# Substitutions in an antibody Fv against a bacterial inorganic diphosphatase

An arginine on a target strand, with a glutamate nearby, marked this site on a bacterial inorganic diphosphatase. The surface ran from those strands across loops to a helix bearing a second arginine.

Target sequence: MIKVFIQDEAGSYDRNLHNEKTLEYKSTFRISRPYPYPYGFIIGTSAEDKDNVDCYVITNERLKTGTIVECEPIGLLEQVEDGEVDHKILAVIPGEDSELGEGLLEVFRDFISHVLGKRASVGRLLPREAALRHIQAFRDA

Starting Fv: VH: QVQLQESGPGLVKPSQTLSLTCTVSAYSFTDDYDWNWIRQHPGKGLEWIGYITYSGFTVYNPSLKSRVTISRDTSKNQFSLKLSSVTAADTAVYYCARTNVEDGRSSWGQGTTLTVSS VL: DIQMTQSPSSLSASVGDRVTITCRASQNIHKFLAWYQQKPGKVPKPLIYSASSLESGVPSRFSGSGSGTDFTLTISSLQPEDVATYFCHQYIRYPFTFGAGTKLELK

The predicted pose of the binder on its target:
């Protein structure tokens, strides 16, 4: 189980930047496509003053900016941005199902290519074991 | 059992681009694995260079990323390393290896020596 | 980058001895550590993954222990064919890194 701070709401064109240590709102700017799923960061993964690990919550539930939600990691979205590894956790709300398949991957490729363009590349949907290893790599002591 | 075999020129002059190929046999090139290049200098430890996936996604060691390109040819079951602007410091044994994305277990080629000399 | 520090850099031991080689990570790597054996002129051979899990075909005299930052490879009764250099390797965080190696010699 992980705790995800919801930064950006599904269906929204707004990216709501927050201080990832204090959870204080900073600013909002618009992006070129609406978020396909609620998006935010995992509490307690900002070791060594780095940003927390980012997470999409694969759900049809309306999750509002500023909410902390308990989730179960199910996979890892392979991503590089500006030459740096920037993988994202995929998670679900307990009791909900989601399939990690080509359809879901295509949703993320469409979103990321339109929002970030050539600055980013998207690889595979990696299994739960890879997601857990990635979270552990960045967990606060 | 998967088999990996490196091939390359053995000798490259300074400032040129080295080019190595790894041929994969006894197993299909798939996205269940990272397909890595790793090198070992004389008297030094091992250095991870980067990996490529079946779909062509790459991750590079930041120390080398300005000079390295990894590519693949799925029709030949091969992946390749290019390292530009080589110097004597790039003299090493180069290995290809695959690693399982779930458990990190690896299978290695036998290695090929590449010497940078005028 | 996660630095992997091996100790000792070399050692000599007799057939039948218990041999212990250590590896320390500069950051918590949990159990995402592997051990490799490299004989002269040969490719590194995987011995242990996940800190303590033995690779297929590796003799039971080899064992791994530890988690977090401190790890140990143990050979319970040294055999002549165990003369090699041993490397540890972390695979949790990019760039993946290796220890500098421990050279084991027969004495």
């Amino acid at each position: 189980m992980i705790k995800v701070f919801i930064q950006d709401e599904a269906g929204s064109y707004d990216r709501n930047l927050h201080n990832e240590k204090t959870l204080e709102y900073k600013s909002t700017f618009r992006i070129s496509r609406p978020y396909p799923y609620p998006y935010g960061f995992i509490i307690g993964t900002s070791a060594e003053d780095k940003d927390n690990v980012d997470c999409y919550v694969i759900t049809n539930e309306r999750l509002k900016t500023g909410t902390i939600v308990e989730c179960e990691p199910i996979g890892l979205l392979e991503q590089v941005e500006d030459g740096e590894v920037d993988h994202k956790i995929l998670a679900v709300i307990p009791g909900e199902d989601s399939e990690l398949g080509e359809g879901l991957l295509e949703v993320f490729r469409d979103f990321i290519s339109h929002v970030l363009g050539k600055r980013a590349s998207v690889g595979r949907l990696l299994p739960r074991e890879a997601a857990l290893r990635h979270i552990q790599a960045f967990r606060d002591a | 059992q998967v088999q990996l075999q490196e091939s390359g020129p053995g000798l490259v002059k300074p400032s040129q681009t080295l080019s190595l190929t790894c041929t994969v046999s006894a197993y299909s090139f798939t996205d269940d694995y990272d397909w890595n290049w790793i090198r070992q200098h004389p008297g030094k430890g091992l250095e991870w260079i980067g990996y490529i996936t079946y779909s062509g996604f790459t991750v590079y060691n930041p120390s080398l990323k300005s000079r390295v390109t990894i590519s693949r040819d799925t029709s030949k079951n091969q992946f390749s390393l290019k390292l530009s602007s080589v110097t004597a410091a790039d003299t090493a044994v180069y290995y290809c290896a695959r690693t399982n994305v779930e458990d990190g277990r690896s299978s290695w080629g036998q290695g090929t020596t590449l010497t940078v000399s005028s | 980058d996660i630095q992997m520090t091996q100790s000792p850099s070399s050692l000599s031991a007799s057939v039948g001895d218990r041999v212990t080689i250590t590896c320390r990570a500069s950051q918590n790597i949990h159990k995402f550590l592997a051990w490799y054996q490299q004989k002269p002129g040969k490719v590194p051979k995987p011995l242990i993954y996940s800190a303590s899990s033995l690779e297929s075909g590796v003799p039971s005299r080899f064992s791994g222990s530890g988690s977090g930052t401190d790890f140990t490879l143990t050979i319970s009764s040294l055999q002549p064919e165990d003369v090699a250099t041993y490397f540890c390797h972390q695979y949790i965080r990019y760039p993946f890194t290796f220890g500098a190696g421990t050279k084991l010699e027969l004495k």

All structures and outcomes here were computed from predicted complexes, and none was measured. Binder residues carry H: (heavy) or L: (light), target residues have no prefix, and numbering is sequential along each chain. Each candidate was built on the reference, meaning the best design so far, and compared with it.

## H:p.Asp31Ser + H:p.Val101Tyr + L:p.Phe32Tyr

The first candidate combined three CDR substitutions, and predicted binding was diminished. H:Ser31 kept the backbone hydrogen bond to Arg124 but stopped packing against it. H:Tyr101 extended the valine's contacts to Ala130, and L:Tyr32 hydrogen-bonded to Glu129 and Gln136. Elsewhere, H:Tyr51 lost its bond to Glu78, and H:Glu102 let go of Pro127 and Arg133. Those losses may have outweighed the gains.

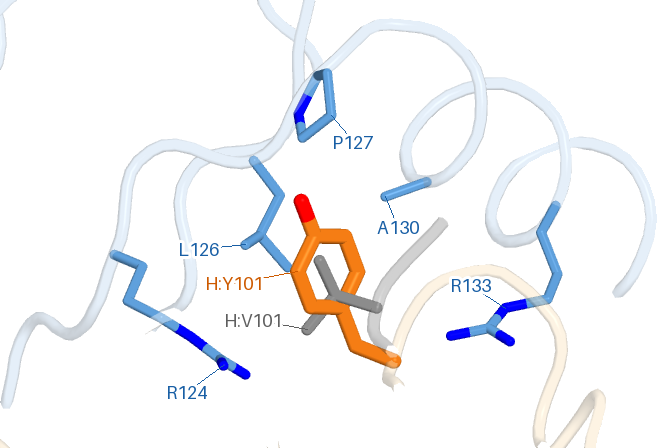
H:p.Val101Tyr near Arg124, Leu126, Pro127, Ala130 and Arg133, with the old side chain gray, the new one orange and target residues blue. The close-ups each come from a single predicted structure, whose polar contacts are dashed; a bond that most other predictions lack is treated as absent in the text.

## H:p.Thr53Val + H:p.Gly104Leu + L:p.Phe32Tyr

The binding outlook for this trio was likely positive. In CDR-H2, H:Val53 lay against Arg124 as the threonine had. In CDR-H3, H:Leu104 reached Arg133, where glycine had made no steady contact. L:Tyr32 kept the ring's packing and added a hydrogen bond to Gln136. An arginine's long aliphatic stem is a reasonable partner for nonpolar groups, though no single substitution could be credited. All three passed into the new reference.

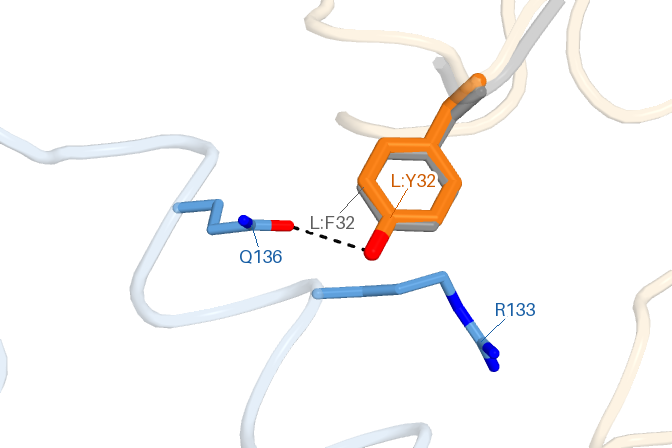
L:p.Phe32Tyr beside Arg133 and Gln136.

## H:p.Tyr51Lys + H:p.Phe57Leu + H:p.Val101Tyr

Per the model, binding moved sharply downward with these substitutions. No reliable pose emerged, so the new contacts could not be read. In the reference, H:Tyr51 had bonded to Glu78, H:Val101 had rested on Leu126 and Pro127, and H:Phe57 had covered the strand patch formed by Glu78 to Val80 and Ser121 to Gly123.

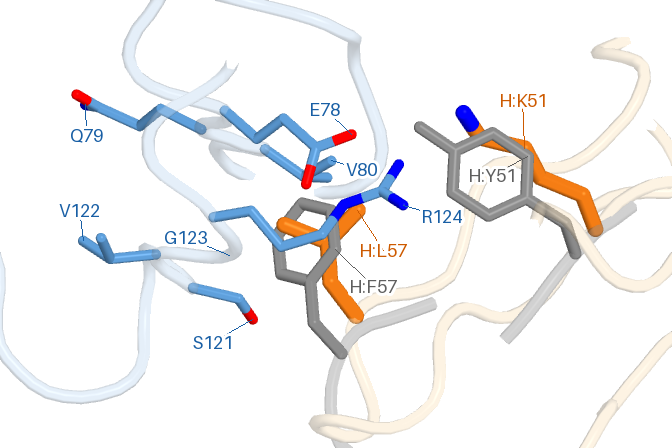
H:p.Phe57Leu and H:p.Tyr51Lys with Glu78 to Val80 and Ser121 to Arg124.

## H:p.Val101Trp + L:p.Ile92His

The modeled complex suggested that this pair loosened binding considerably. H:Trp101 added Ala130 to the valine's contacts, and L:His92, in CDR-L3, kept its packing while gaining a bond to the Ala137 backbone. However, H:Tyr33 lost its backbone bond to Arg124 and H:Glu102 left Pro127. As in the first candidate, a large ring at H:101 may have displaced its neighbors.

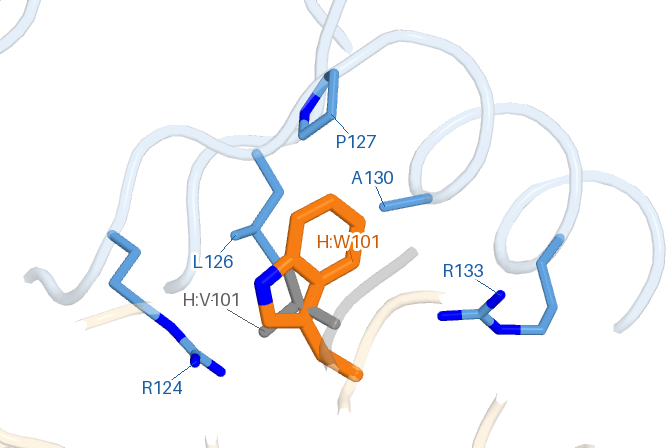
H:p.Val101Trp among Arg124, Leu126, Pro127, Ala130 and Arg133.

## H:p.Asp31Ser + H:p.Leu104Glu + L:p.Gln27Phe

Honestly, this candidate looked like a wash in the prediction. H:Glu104 added a salt bridge to its packing on Arg133, while L:Phe27 exchanged a hydrogen bond to Glu48 for contact with Ala47 and Ala137. H:Ser31 again shed its packing on Arg124, and the backbone bonds from H:Val101 and H:Glu102 to Arg133 disappeared. Gains and losses perhaps canceled, and the reference stood.

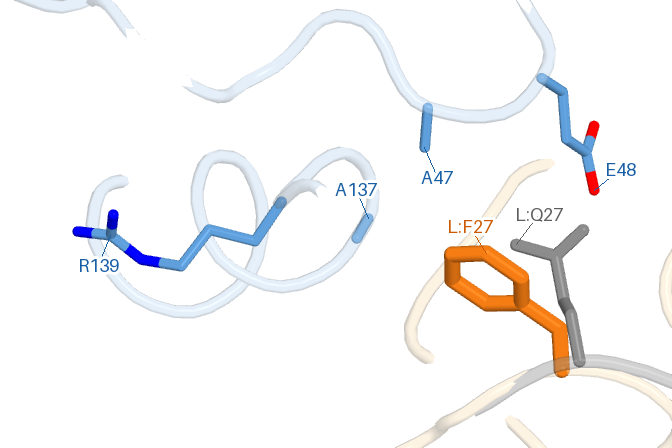
L:p.Gln27Phe near Ala47, Glu48, Ala137 and Arg139.

## L:p.Tyr94Ser

Set against the reference, this single CDR-L3 substitution had the advantage in predicted binding. The tyrosine had packed against Val85 in a target loop, whereas the serine only grazed it. CDR-H3 also lost its backbone bonds to Arg133, so the contacts did not explain the gain. The candidate became the reference.

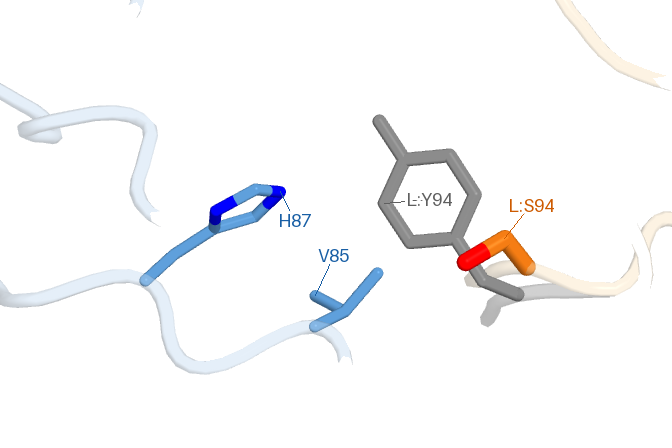
L:p.Tyr94Ser beside Val85 and His87.

## H:p.Tyr33Ser + L:p.Tyr32Glu

With both CDR1 tyrosines replaced, predicted binding was greatly diminished. H:Ser33 preserved the backbone bond to Arg124. L:Glu32, however, scarcely reached Arg133 and lost the bond to Gln136, and L:Ile92 also left Gln136. An acid seemed a poor stand-in for a ring against this helix, although the heavy-chain substitution could have contributed.

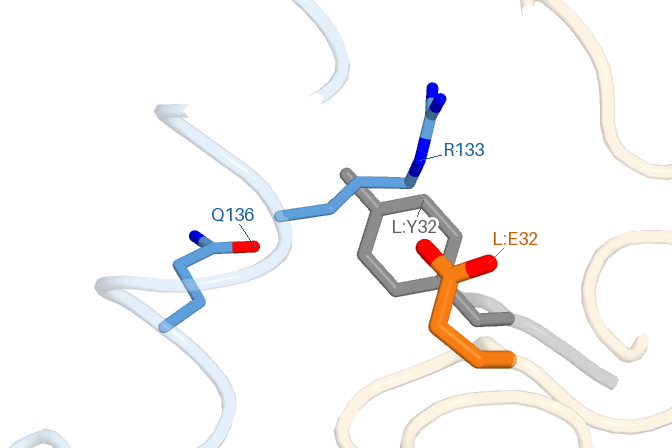
L:p.Tyr32Glu facing Arg133 and Gln136.

## H:p.Val53Ile + L:p.Tyr32Asp

The binding outlook here was likely negative. H:Ile53 reached Gly123 as well as Arg124, and L:Asp32 formed a salt bridge with Arg133. Yet the tyrosine's bond to Gln136 was gone, L:Ile92 left Gln136, and L:Arg93 left Ala137. Both acids at L:32 had thus coincided with less light-chain contact along the helix, which an exposed ion pair probably could not repay.

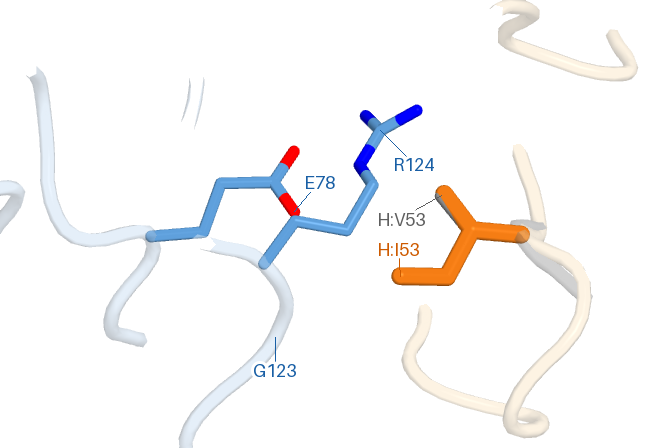
H:p.Val53Ile with Glu78, Gly123 and Arg124.

## H:p.Phe57Tyr

Per the model, binding fell steeply after this substitution, which added only a hydroxyl. The phenylalanine had lain across both stretches of the strand patch, but the tyrosine candidate gave no dependable pose. Perhaps the patch had neither room nor a partner for a polar ring tip.

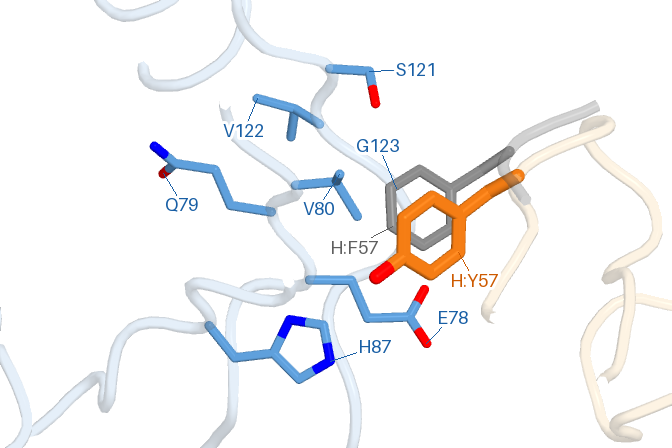
H:p.Phe57Tyr with Glu78 to Val80, His87 and Ser121 to Gly123.

## H:p.Phe57Leu

The modeled complex suggested that leucine, now tried alone, loosened binding substantially. It still touched Glu78, Val80 and Ser121 but no longer Gln79, Val122 or Gly123, and H:Tyr51 lost its bond to Glu78. Hydrophobicity alone was apparently insufficient. Together with the tyrosine result, this pointed to a need for a flat, wholly nonpolar ring.

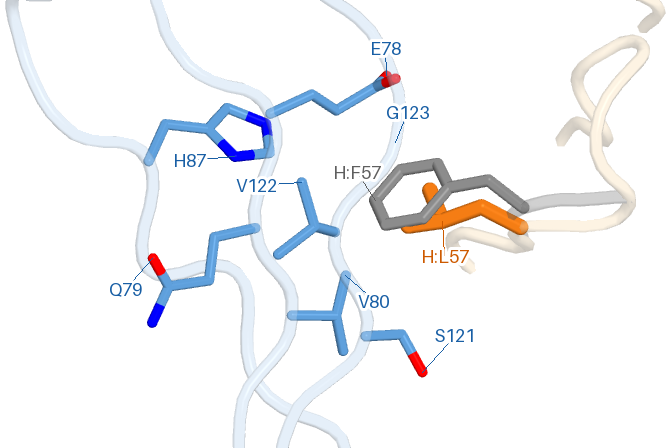
H:p.Phe57Leu against Glu78 to Val80, His87 and Ser121 to Gly123.

## H:p.Asp31Ser

On its own, this CDR-H1 substitution looked like a wash for predicted binding. Serine kept both the backbone bond to Arg124 and the packing against it. The aspartate's charge therefore seemed to contribute little, even beside an arginine, and the reference was unchanged.

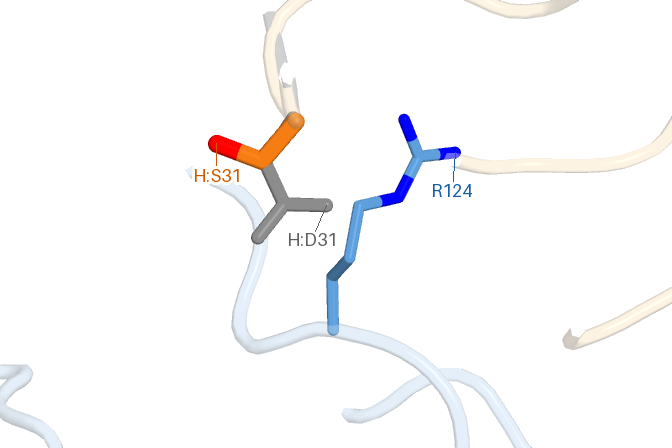
H:p.Asp31Ser next to Arg124.

## H:p.Asp34Ala + H:p.Val101Ala

Between this double-alanine candidate and the reference, the predicted advantage went to the candidate. H:Asp34 had formed a salt bridge with Arg124 but had also sat close to the like-charged Glu78, and alanine removed both interactions. H:Ala101 gave up packing on Leu126 and only brushed its surroundings. Meanwhile H:Glu102 gained contact with Glu129 and a backbone bond to Arg133, and L:Tyr32 packed against Gln136, although H:Asp31 lost its bond to Arg124.

Relief of repulsion, closer seating of CDR-H3, or both could have been responsible. The two alanines were carried forward together.

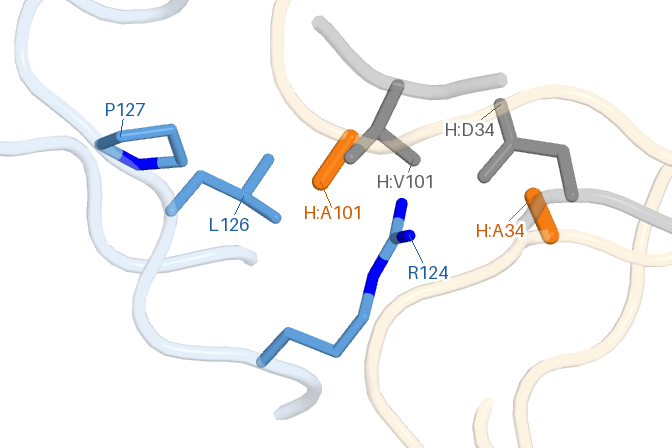
H:p.Val101Ala and H:p.Asp34Ala near Arg124, Leu126 and Pro127.

## L:p.His30Gly + L:p.Tyr32Phe

Predicted binding was essentially unaffected by these CDR-L1 substitutions, and the reference stayed. L:Gly30 lost nearly all of the histidine's contact with Gln136. L:Phe32 no longer packed against or bonded to Gln136, but remained on Arg133. This suggested that the ring against the arginine mattered more than the hydroxyl.

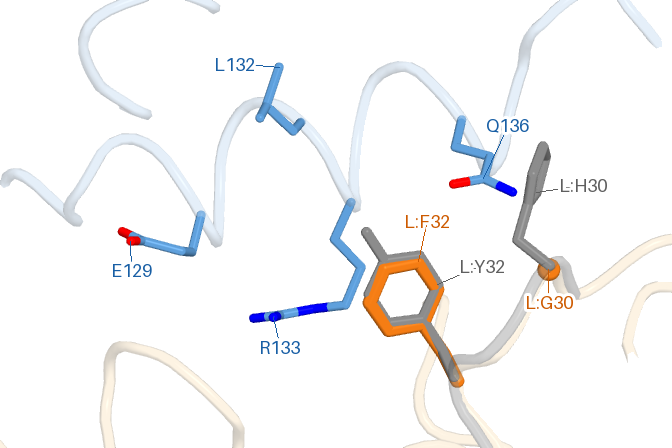
L:p.Tyr32Phe and L:p.His30Gly with Glu129, Leu132, Arg133 and Gln136.

## H:p.Ala34Thr

The binding outlook for threonine here was likely strongly negative. Like alanine, it hardly met Arg124. The differences lay elsewhere: H:Asp31 regained its bond to Arg124, while H:Glu102 lost Pro127, Glu129 and Arg133. A β-branched side chain, unlike alanine or the earlier aspartate, may have shifted how the heavy-chain loops sat.

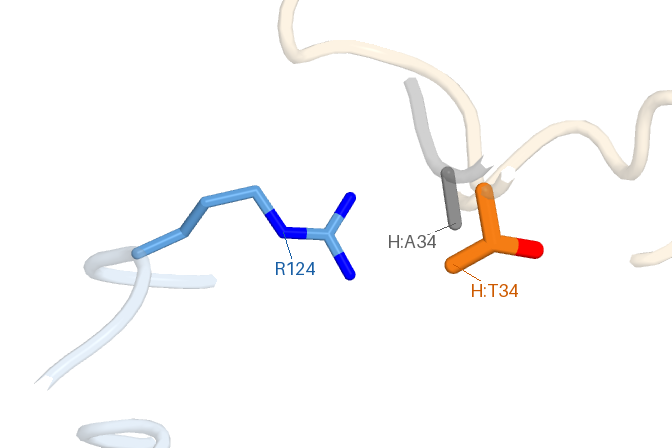
H:p.Ala34Thr beside Arg124.

## H:p.Phe57Pro + H:p.Thr58Leu

Per the model, binding dropped far below the reference with this CDR-H2 pair, and no trustworthy pose was found. H:Thr58 had only skimmed Val80, whereas H:Phe57 had covered the strand patch. Losing that ring was the likelier cause, given the single substitutions there, and proline may also have distorted the backbone.

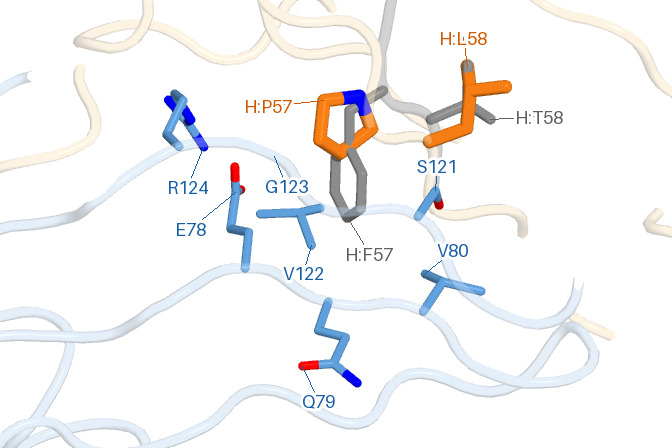
H:p.Phe57Pro and H:p.Thr58Leu laid onto the reference pose, with Glu78 to Val80 and Ser121 to Arg124.

## H:p.Ala34Pro + H:p.Glu102Lys

The prediction suggested that these substitutions loosened binding severely, and the pose was too uncertain to interpret. H:Glu102 had packed against Pro127 and Glu129, with a backbone bond to Arg133. Lysine might have suited Glu129 but been repelled by Arg133, and proline might have strained CDR-H1. Their effects could not be separated.

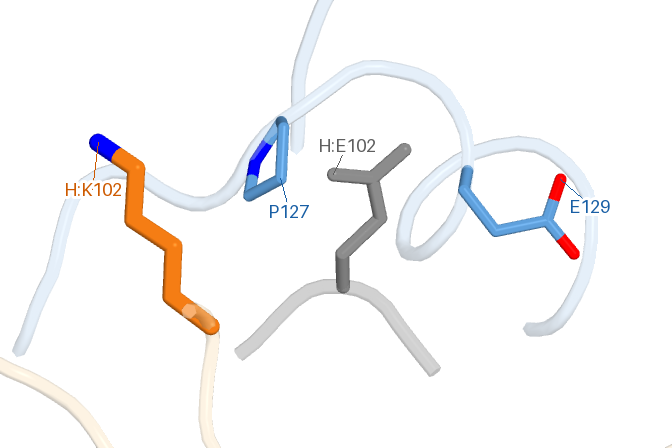
H:p.Glu102Lys laid onto the reference pose, with Pro127 and Glu129.

## H:p.Val53Thr + H:p.Ala101Val + L:p.Ile92Leu

This candidate, which restored two starting residues and changed L:Ile92, looked like a long step backward in the model. The Fv shifted to another part of the target. H:Thr53 had no steady contact where valine had met Arg124, and H:Val101 grazed Gly11 and Tyr13. L:Leu92 left Gln136 and Ala137 for a backbone-to-backbone bond with the target's Arg30. The contacts did not reveal which substitution caused the move.

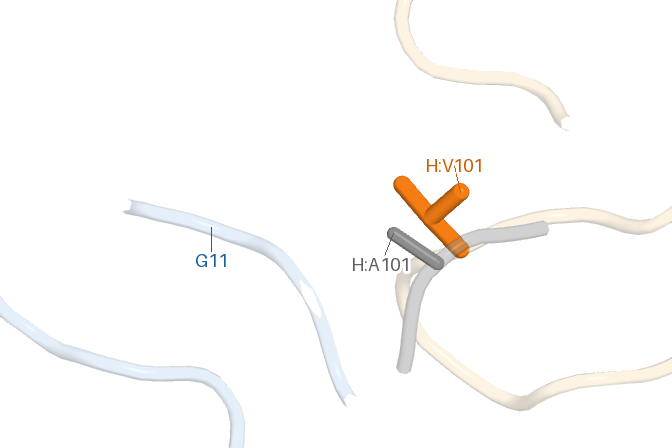
H:p.Ala101Val near Gly11, with the reference binder laid onto the new pose.

## The resulting design

The best design was the double-alanine candidate, which carried H:p.Asp34Ala + H:p.Thr53Val + H:p.Val101Ala + H:p.Gly104Leu + L:p.Phe32Tyr + L:p.Tyr94Ser. Its predicted binding was far better than that of the starting Fv, and its interface was modeled with confidence.

Final Fv: VH: QVQLQESGPGLVKPSQTLSLTCTVSAYSFTDDYAWNWIRQHPGKGLEWIGYIVYSGFTVYNPSLKSRVTISRDTSKNQFSLKLSSVTAADTAVYYCARTNAEDLRSSWGQGTTLTVSS VL: DIQMTQSPSSLSASVGDRVTITCRASQNIHKYLAWYQQKPGKVPKPLIYSASSLESGVPSRFSGSGSGTDFTLTISSLQPEDVATYFCHQYIRSPFTFGAGTKLELK

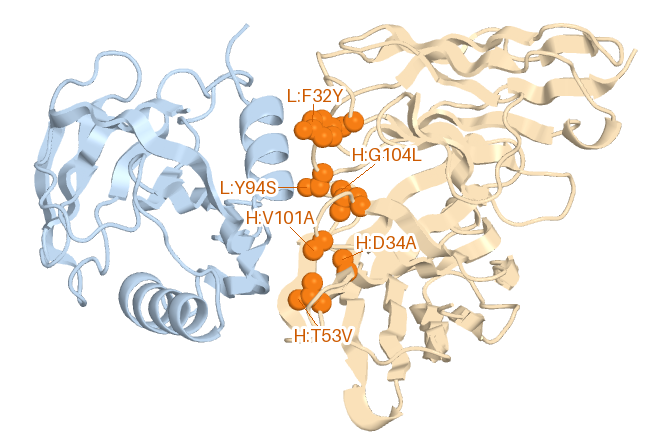
The whole final complex, with the target pale blue, the binder pale orange and side chains that differ from the start as orange spheres.

## What the predictions favored at this site

The clearest preference was for phenylalanine at H:57, lying across the strand patch, with H:Tyr51 bonded to Glu78 nearby. The two arginines accepted nonpolar packing: H:Val53 on Arg124, and H:Leu104 plus an aromatic ring at L:32 on Arg133. Along the helix, H:Glu102 held Pro127, Glu129 and Arg133, while L:Ile92 covered Gln136 and Ala137. At the edges, H:Lys65 paired with Glu84 and L:Arg93 with Glu48, though neither binder residue was varied.

The predictions also favored small side chains: serine at L:94, and alanines at H:34 and H:101, which were introduced only as a pair. H:31 tolerated serine, and L:30 tolerated glycine alongside L:Phe32.

Tyrosine or leucine at H:57 and threonine at H:34 were each strongly disfavored alone. Large rings at H:101, acids at L:32 and prolines at H:34 or H:57 appeared only in combinations, all of which fared worse. No candidate that added a salt bridge to Arg133 improved predicted binding, so fitting the surface seemed a better guide than matching its charges.